The target is an ACT domain protein from an uncultured archaeon, with this sequence: METSVSKSNKSFPWTRVLVAIIEDRPNIIGPCCVVLGEGKINIASMHVGRIAEGRPQLMVLGIDQMVSDEIMKKFSSVPGVLSAKMVEL

The starting design is a 74-residue minibinder: DVASFLQNIKEYRERVHNKMTEALLAFYDELGGEPTVDVDVEPVDVEDGIVKVTIRFKVNGVEFVLTFYRRLPQ

The predicted pose of the binder on its target:
């Protein structure tokens, strides 16, 4: 079994992280994922956490495709998304 | 060569650290605290230039850990 096949089965390297501040309530993450799916954006990892009581949650998504300005605008417009920023790592 | 790869790891670690810190600071008011960021970049396949990147950042005592792989230039 060749090592090149093993390498092709590893997680694709991704260089972008979408950082968002979202309200601490249900029905935000799902719609966010739908918007990214419409842009054909694969989510390689997702981390969500409450920073402090009474404050919004921090959501951090590892993604491996370019997100167009159009899709970023739709993502930021999802009800409950307070702000969002793309970070290229 | 190996020396170039190790230098690329050091530079990438600093870049990731600075970019994540900058991004989190942009949300300072919403987060209610100053973030701390720690980045580890571990070679996992020197021949193919593959590293494992672990980003640990903490805001208001809450820690997030991101792990991903990346190919770096050689």
């Amino acid at each position: 079994m060749e090592t090149s096949v093993s390498k092709s089965n590893k997680s694709f390297p991704w260089t972008r992280v979408l950082v968002a501040i979202i309200e601490d309530r249900p029905n935000i993450i799902g719609p966010c994922c739908v918007v990214l799916g419409e842009g054909k954006i694969n989510i390689a990892s997702m981390h969500v956490g409450r920073i402090a009581e009474g404050r919004p949650q921090l959501m951090v998504l590892g993604i491996d495709q370019m997100v167009s300005d159009e899709i970023m605008k739709k993502f930021s417009s999802v009800p409950g998304v307070l702000s969002a920023k793309m970070v290229e790592l | 060569d190996v020396a170039s790869f190790l230098q690329n790891i050091k530079e990438y670690r600093e870049r990731v650290h600075n970019k994540m810190t900058e991004a989190l600071l942009a949300f300072y008011d919403e987060l209610g605290g100053e973030p701390t960021v720690d980045v580890d970049v571990e070679p996992v396949d020197v021949e193919d230039g593959i590293v494992k990147v672990t980003i640990r950042f903490k805001v208001n005592g809450v820690e997030f850990v991101l792990t991903f792989y990346r190919r770096l230039p050689q």

The site lies across the target's β-strands and adjoining loops. Target Val17, Val19, Ile21, Leu58, Val60 and Val87 form a nonpolar surface, bordered by His47, Ile51, Lys85 and the terminal Leu89. The binder covers it with its first helix, which carries Ala23, Phe27 and Leu31, and with strands that carry Phe57, Phe64, Leu66 and Phe68.

All structures and binding effects here, however plausible, are computed predictions rather than measurements. Every mutation is in the binder, and each variant is compared with the parent sequence, meaning the best design up to that point.

## Variant 1: positions 60 and 66

Asn60 to Lys with Leu66 to Ser is predicted to destabilize the complex. Leu66, on the third strand, rests against target His47 and Val60, whereas serine only grazes target Ser45 and His47. Lys60 also loosens a loop contact with target Ile51. Lost nonpolar packing is a likely cause, and the parent sequence stays.

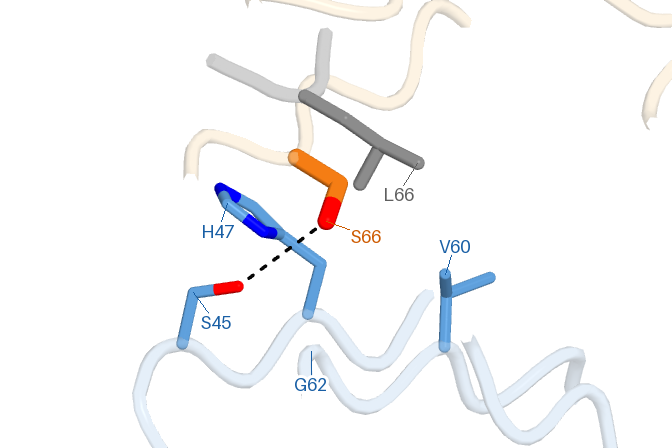
Binder Leu66 to Ser, with the old side chain gray, the new one orange, and target Ser45, His47, Val60 and Gly62 blue. Dashes in these pictures mark polar contacts in a single prediction; a bond that most other predictions lack is treated as absent in the text.

## Variant 2: positions 12 and 32

Tyr12 to Gln and Gly32 to Arg leave predicted binding about the same. Gln12 gives up the tyrosine's contact with target Leu89, and Arg32 brings a positive charge near target Arg55. Both look unfavorable, so they do not explain the neutral result. Neither is kept.

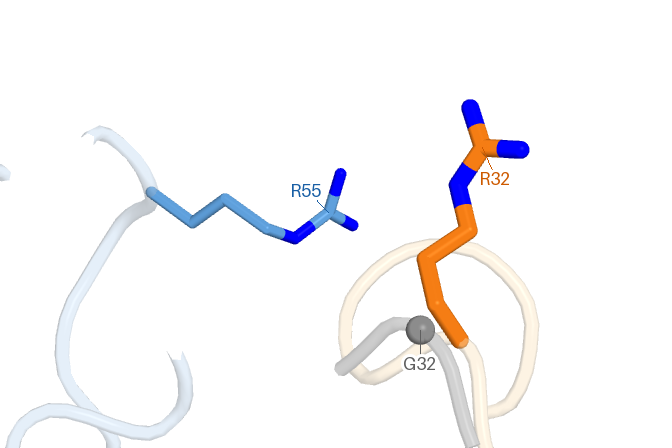
Binder Gly32 to Arg beside target Arg55.

## Variant 3: positions 27 and 48

With Phe27 to Met and Asp48 to Val, predicted stability is essentially unchanged. Methionine reaches the same target residues as the ring (Val19, Ile21 and Ser83 through Lys85) and adds Ala20, suggesting that another large nonpolar side chain can serve here. Binder position 48 makes no lasting contact either way. The parent sequence is retained.

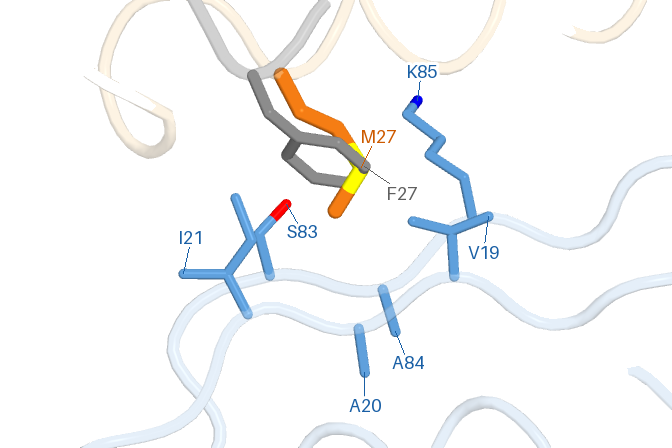
Binder Phe27 to Met among target Val19, Ala20, Ile21 and Ser83 through Lys85.

## Variant 4: positions 48 and 64

The variant carrying Asp48 to Gln and Phe64 to Ala is predicted to bind worse. Phe64 lies over target Gly49, Ile51 and Leu58, while alanine reaches only target His47. Glycine leaves room for a ring to lie close to a strand, and vacating that space probably matters more than changing position 48, which still lacks a target partner.

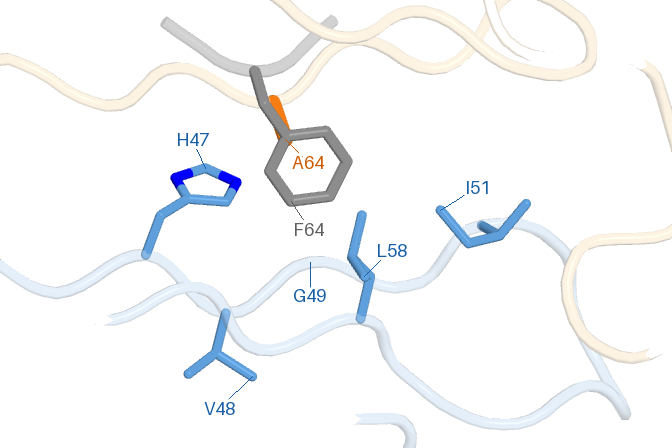
Binder Phe64 to Ala with target His47, Gly49, Ile51 and Leu58.

## Variant 5: positions 31, 64 and 66

Together, Leu31 to Trp, Phe64 to Tyr and Leu66 to Trp are predicted to destabilize the complex greatly. Each gains a hydrogen bond, to target Arg55, Gly49 and Ser45 respectively. However, Tyr64 loses target Ile51 and Leu58, and Trp66 leaves target His47 and Val60. The larger rings may fit poorly despite the new bonds, though no single mutation can be blamed.

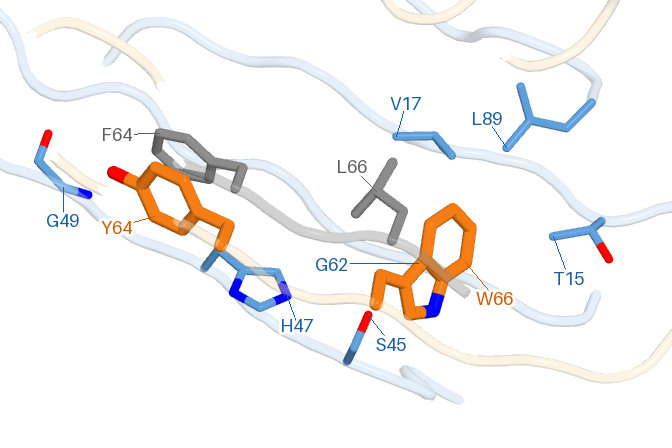
Binder Leu66 to Trp and Phe64 to Tyr near target Val17, Ser45, His47 and Gly49.

## Variant 6: positions 23, 45 and 66

Worse binding is predicted for Ala23 to Ser, Asp45 to Glu and Leu66 to Met. In the helix, Ser23 keeps target Val87 but loses Lys85. Met66 holds target Val60 and trades His47 for Val17, while binder position 45 has no steady partner. A polar serine may suit its nonpolar surroundings poorly, but this variant cannot separate the three effects.

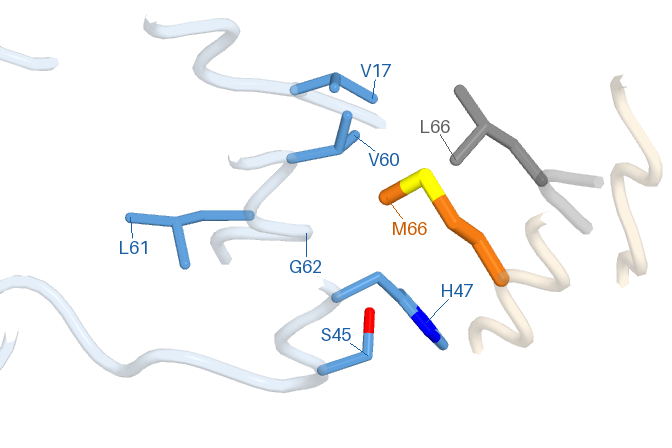
Binder Leu66 to Met with target Val17, His47 and Val60.

## Variant 7: positions 31 and 66

Leu31 to Ile plus Leu66 to Ser is predicted to bind worse. Leu31 spans target Ile21, Ile51 and Leu58, but isoleucine, which branches nearer the backbone, retains only Ile51. Ser66 again loses the packing against target His47 and Val60. Both mutations thin the nonpolar interface, which plausibly accounts for the result.

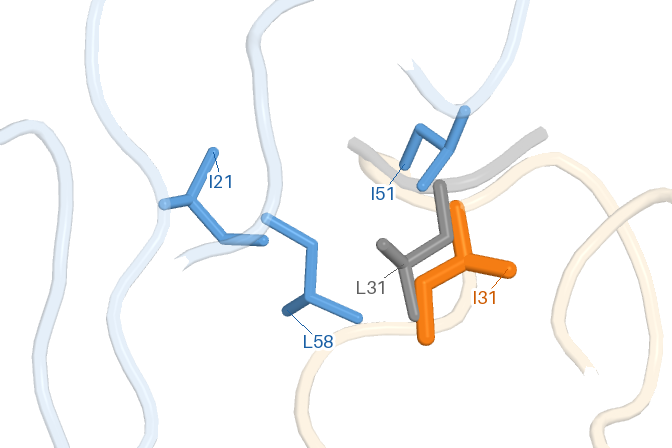
Binder Leu31 to Ile beside target Ile21, Ile51 and Leu58.

## Variant 8: positions 15, 19 and 66

Combining Arg15 to Phe, Lys19 to Tyr and Leu66 to Gln is predicted to destabilize the complex. Phe15 settles on target Leu89 as binder Tyr12 and Met20 lose it, and Tyr19 shifts from target Leu89 to Val87. Gln66 touches target Val17 and Val60 and hydrogen-bonds to Ser45 and the Gly62 backbone. Those bonds may not repay the cost of removing an amide from water.

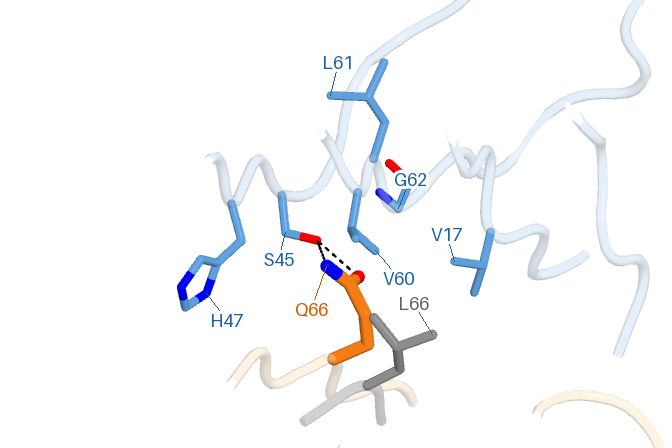
Binder Leu66 to Gln among target Val17, Ser45, Val60 and Gly62.

## Variant 9: positions 27 and 64

After Phe27 to Asn and Phe64 to Met, the design is predicted to bind worse. Asn27 hydrogen-bonds to target Ser83 but packs only against Ile21, a fraction of the ring's footprint. Met64 gains target His47 and Val48 while losing Ile51. Reduced coverage at either position could be responsible.

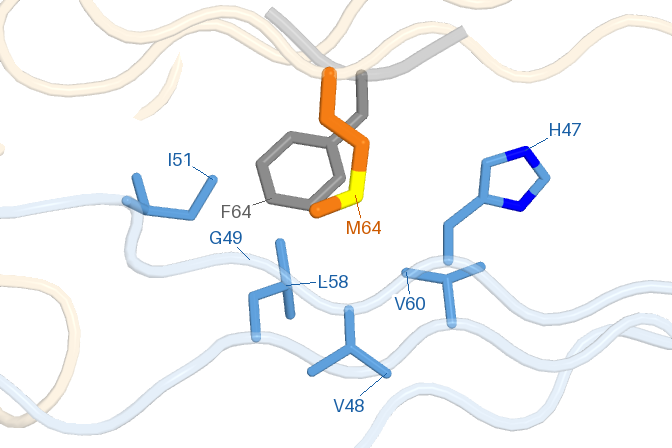
Binder Phe64 to Met with target His47, Val48, Gly49, Ile51 and Leu58.

## Variant 10: positions 15, 23 and 68

Arg15 to Tyr, Ala23 to Glu and Phe68 to Tyr make little difference to predicted binding. Tyr15 meets target Leu89 and bonds to the Glu88 backbone, Glu23 forms a salt bridge with target Lys85, and Tyr68 exchanges target Trp14 for Thr15. Binder Val16 and Arg70 lose packing, perhaps offsetting the gains. The starting design remains the parent sequence.

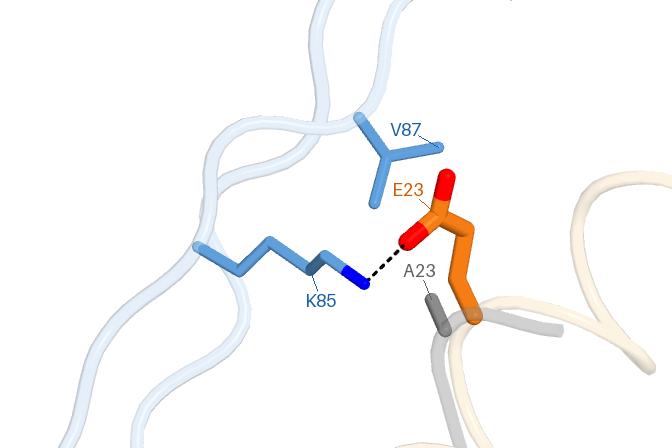
Binder Ala23 to Glu beside target Lys85 and Val87.

## Variant 11: positions 19, 26 and 47

Lys19 to Arg, Ala26 to Ser and Glu47 to Asp are predicted to stabilize the complex. Where Lys19 leans on target Leu89, arginine hydrogen-bonds to the backbone of target Glu88, a natural role for its long side chain tipped with donors. Ser26, like alanine, only brushes target Lys85, and binder position 47 makes no steady contact. The new bond may help, but its effect is not isolated. All three mutations enter the parent sequence.

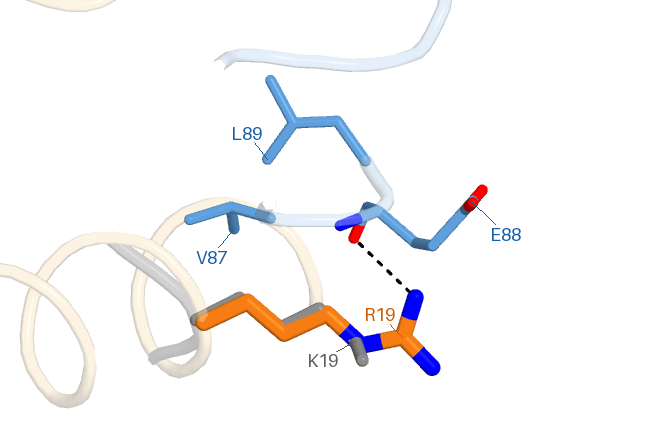
Binder Lys19 to Arg with target Val87, Glu88 and Leu89.

## Variant 12: positions 23 and 31

Pairing Ala23 to Arg with Leu31 to Tyr is predicted to destabilize the complex. Arg23 replaces alanine's light contacts with packing against target Val19, Lys85 and Val87 and a bond to the Met86 backbone. Tyr31 keeps target Ile21 and Leu58 and adds Ile51. These gains do not explain the outcome; crowding, or positive charge beside target Lys85, might.

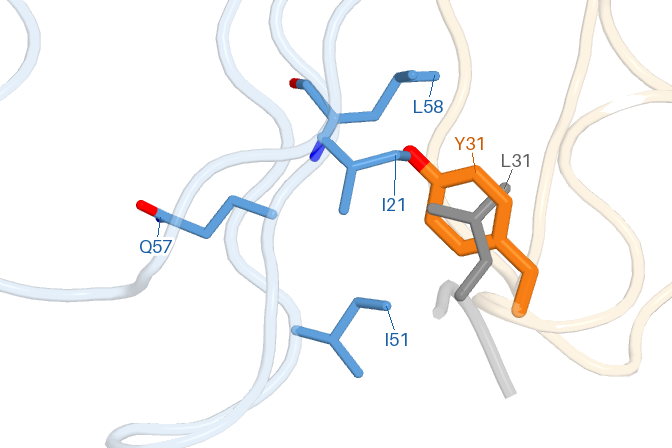
Binder Leu31 to Tyr near target Ile21, Ile51, Gln57 and Leu58.

## Variant 13: positions 19, 24 and 45

With Arg19 to Gln, Leu24 to Gln and Asp45 to Gly, the design is predicted to bind far worse. Gln19 preserves the bond to target Glu88, and Gln24 loses only faint contacts with target Val19 and Leu58. Gly45, like aspartate, has no target partner. The cause may lie in the binder's own fold, since glycine tends to weaken strands and Leu24 may support the helix.

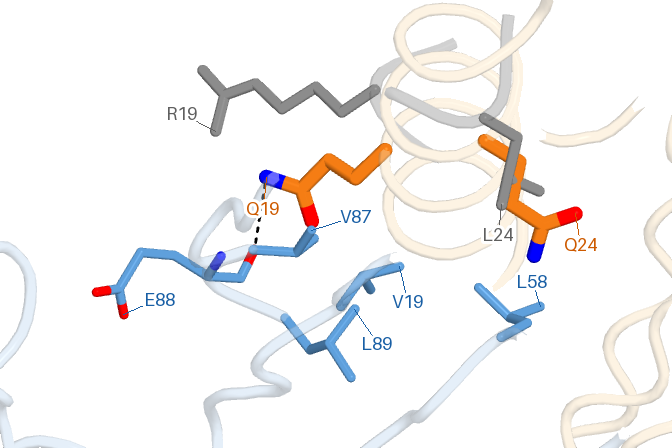
Binder Arg19 to Gln and Leu24 to Gln with target Val19, Leu58 and Glu88.

## Variant 14: positions 26 and 47

Ser26 to Ala and Asp47 to Glu are predicted to destabilize the complex. Both restore starting residues while leaving Arg19, so at least one of Ser26 and Asp47 appears to contribute. Ala26 loses a light touch on target Lys85, and binder Tyr69 loses target Phe12, but position 47 still has no steady partner. The contacts cannot settle which mutation matters.

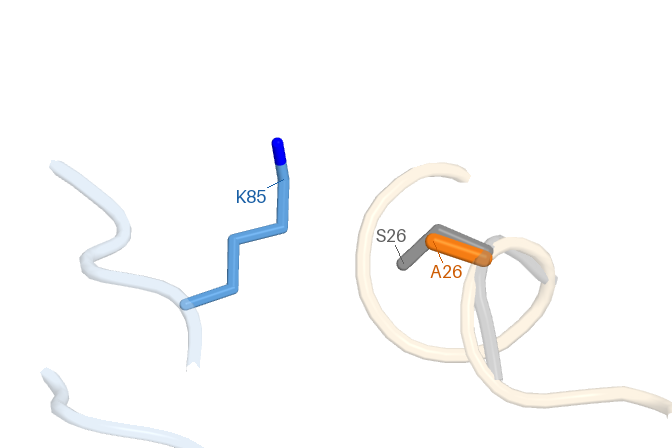
Binder Ser26 to Ala beside target Lys85.

## Variant 15: positions 19 and 57

For Arg19 to Glu with Phe57 to Asn, the prediction is much worse binding. In the parent sequence, Arg19 bonds to the backbone of target Glu88 and Phe57 rests on target Val60. The variant cannot be placed reliably on the target, so its contacts are unknown. Repulsion near target Glu88 and loss of a nonpolar ring are both possible causes.

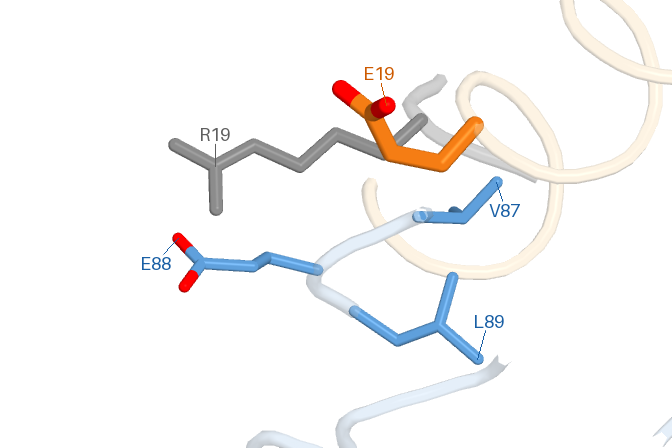
Binder Arg19 to Glu with target Val87, Glu88 and Leu89.

## Variant 16: positions 16, 24 and 64

Val16 to Ala, Leu24 to Gln and Phe64 to Met are predicted to destabilize the complex severely. Positions 16 and 24 only skim the target before and after, while Met64 again loses target Ile51, as does binder Asn60. Both variants containing Gln24 fare very poorly, hinting at a structural role for leucine, although neither tests it alone.

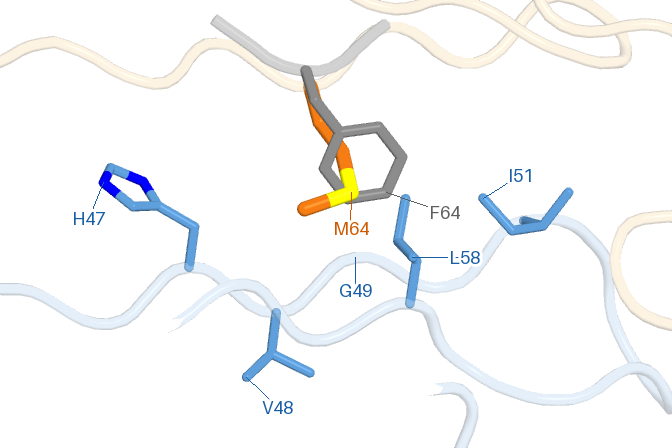
Binder Phe64 to Met among target His47, Val48, Gly49, Ile51 and Leu58.

## Variant 17: positions 23 and 66

The variant with Ala23 to Val and Leu66 to Met is predicted to bind better. Valine turns alanine's glancing contacts into packing against target Val19 and Lys85. Met66 keeps target Val17 and Val60 and exchanges His47 for Trp14. Binder Arg15 also gains a hydrogen bond to the target Leu89 backbone, and binder Ser26 gains one to target Lys85.

Met66 accompanies worse predicted binding in variant 6, so context seems to matter, possibly including a nonpolar residue at position 23. Both mutations join the parent sequence.

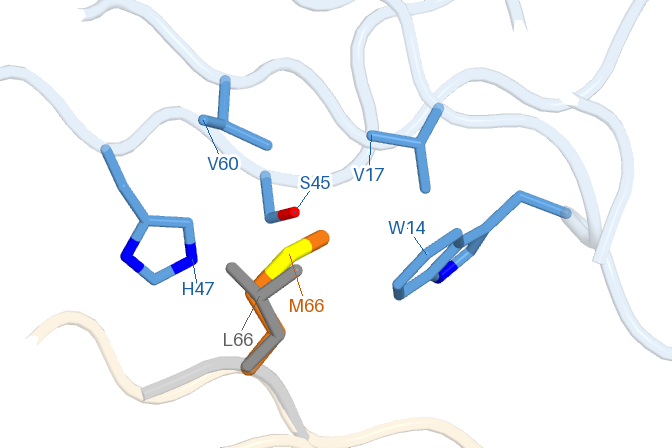
Binder Leu66 to Met with target Trp14, Val17, His47 and Val60.

## Variant 18: positions 12, 31 and 64

Introducing Tyr12 to Glu, Leu31 to Lys and Phe64 to Glu is predicted to destabilize the complex greatly. Glu12 loses target Leu89, Lys31 leaves target Ile21 and Leu58, and Glu64 merely grazes target His47 and Val48 in place of the ring's broad contact. Charged groups are costly to bury, which probably makes them poor partners for this surface.

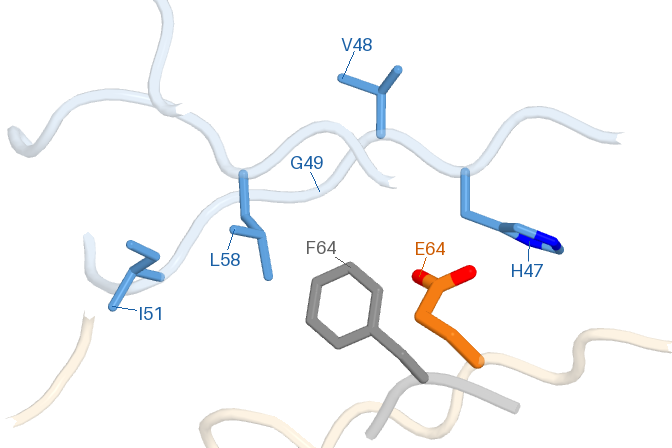
Binder Phe64 to Glu near target His47, Val48, Gly49, Ile51 and Leu58.

## Variant 19: positions 64, 66 and 70

Phe64 to Leu, Met66 to Gln and Arg70 to Glu give a design predicted to bind far worse. Leu64 keeps most of the ring's partners but loses target His47. Gln66 bonds to target Ser45 while giving up Trp14 and Val17, and Glu70 bonds to target Thr15 instead of the Leu89 backbone. Lost packing and negative charge near the target's C-terminus may both contribute.

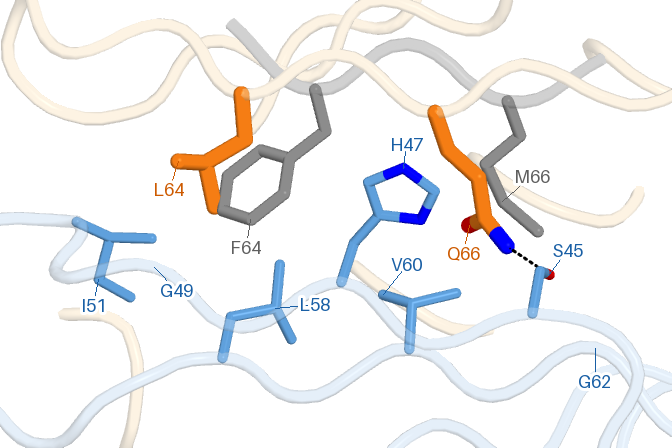
Binder Phe64 to Leu and Met66 to Gln with target Ser45, His47, Ile51, Leu58 and Val60.

## The best design and what the target favors

The best design is variant 17: DVASFLQNIKEYRERVHNRMTEVLLSFYDELGGEPTVDVDVEPVDVDDGIVKVTIRFKVNGVEFVMTFYRRLPQ

It carries Lys19 to Arg, Ala23 to Val, Ala26 to Ser, Glu47 to Asp and Leu66 to Met. It is predicted to bind far better than the starting design, and its interface is modelled with confidence.

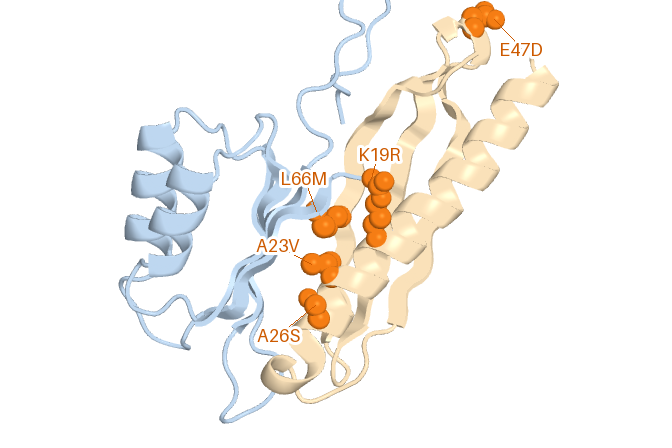
The final complex, with the target pale blue, the binder pale orange and the side chains that differ from the start as orange spheres.

The predictions favor a closely fitted nonpolar center. On the binder's third strand, that means phenylalanine at 64, covering target His47, Gly49, Ile51 and Leu58, and methionine or leucine at 66, against target Val60. On the helix, it means a compact valine at 23, phenylalanine or methionine at 27, and leucine at 31, together covering target Val19, Ile21 and Leu58. Binder Leu24 and Phe57 also seem worth preserving.

At the rim, the predictions favor hydrogen-bond donors: binder Arg19 toward the target Glu88 backbone, binder Arg15 and Arg70 toward the target Leu89 backbone, and binder Ser26 toward target Lys85. They disfavor variants with small or charged residues at binder position 64, polar or very bulky ones at 66, or a replacement for Leu31, even when new hydrogen bonds appear. Because the mutations come in groups, these preferences are inferences, but they point toward keeping the central packing intact and placing polar contacts around its edge.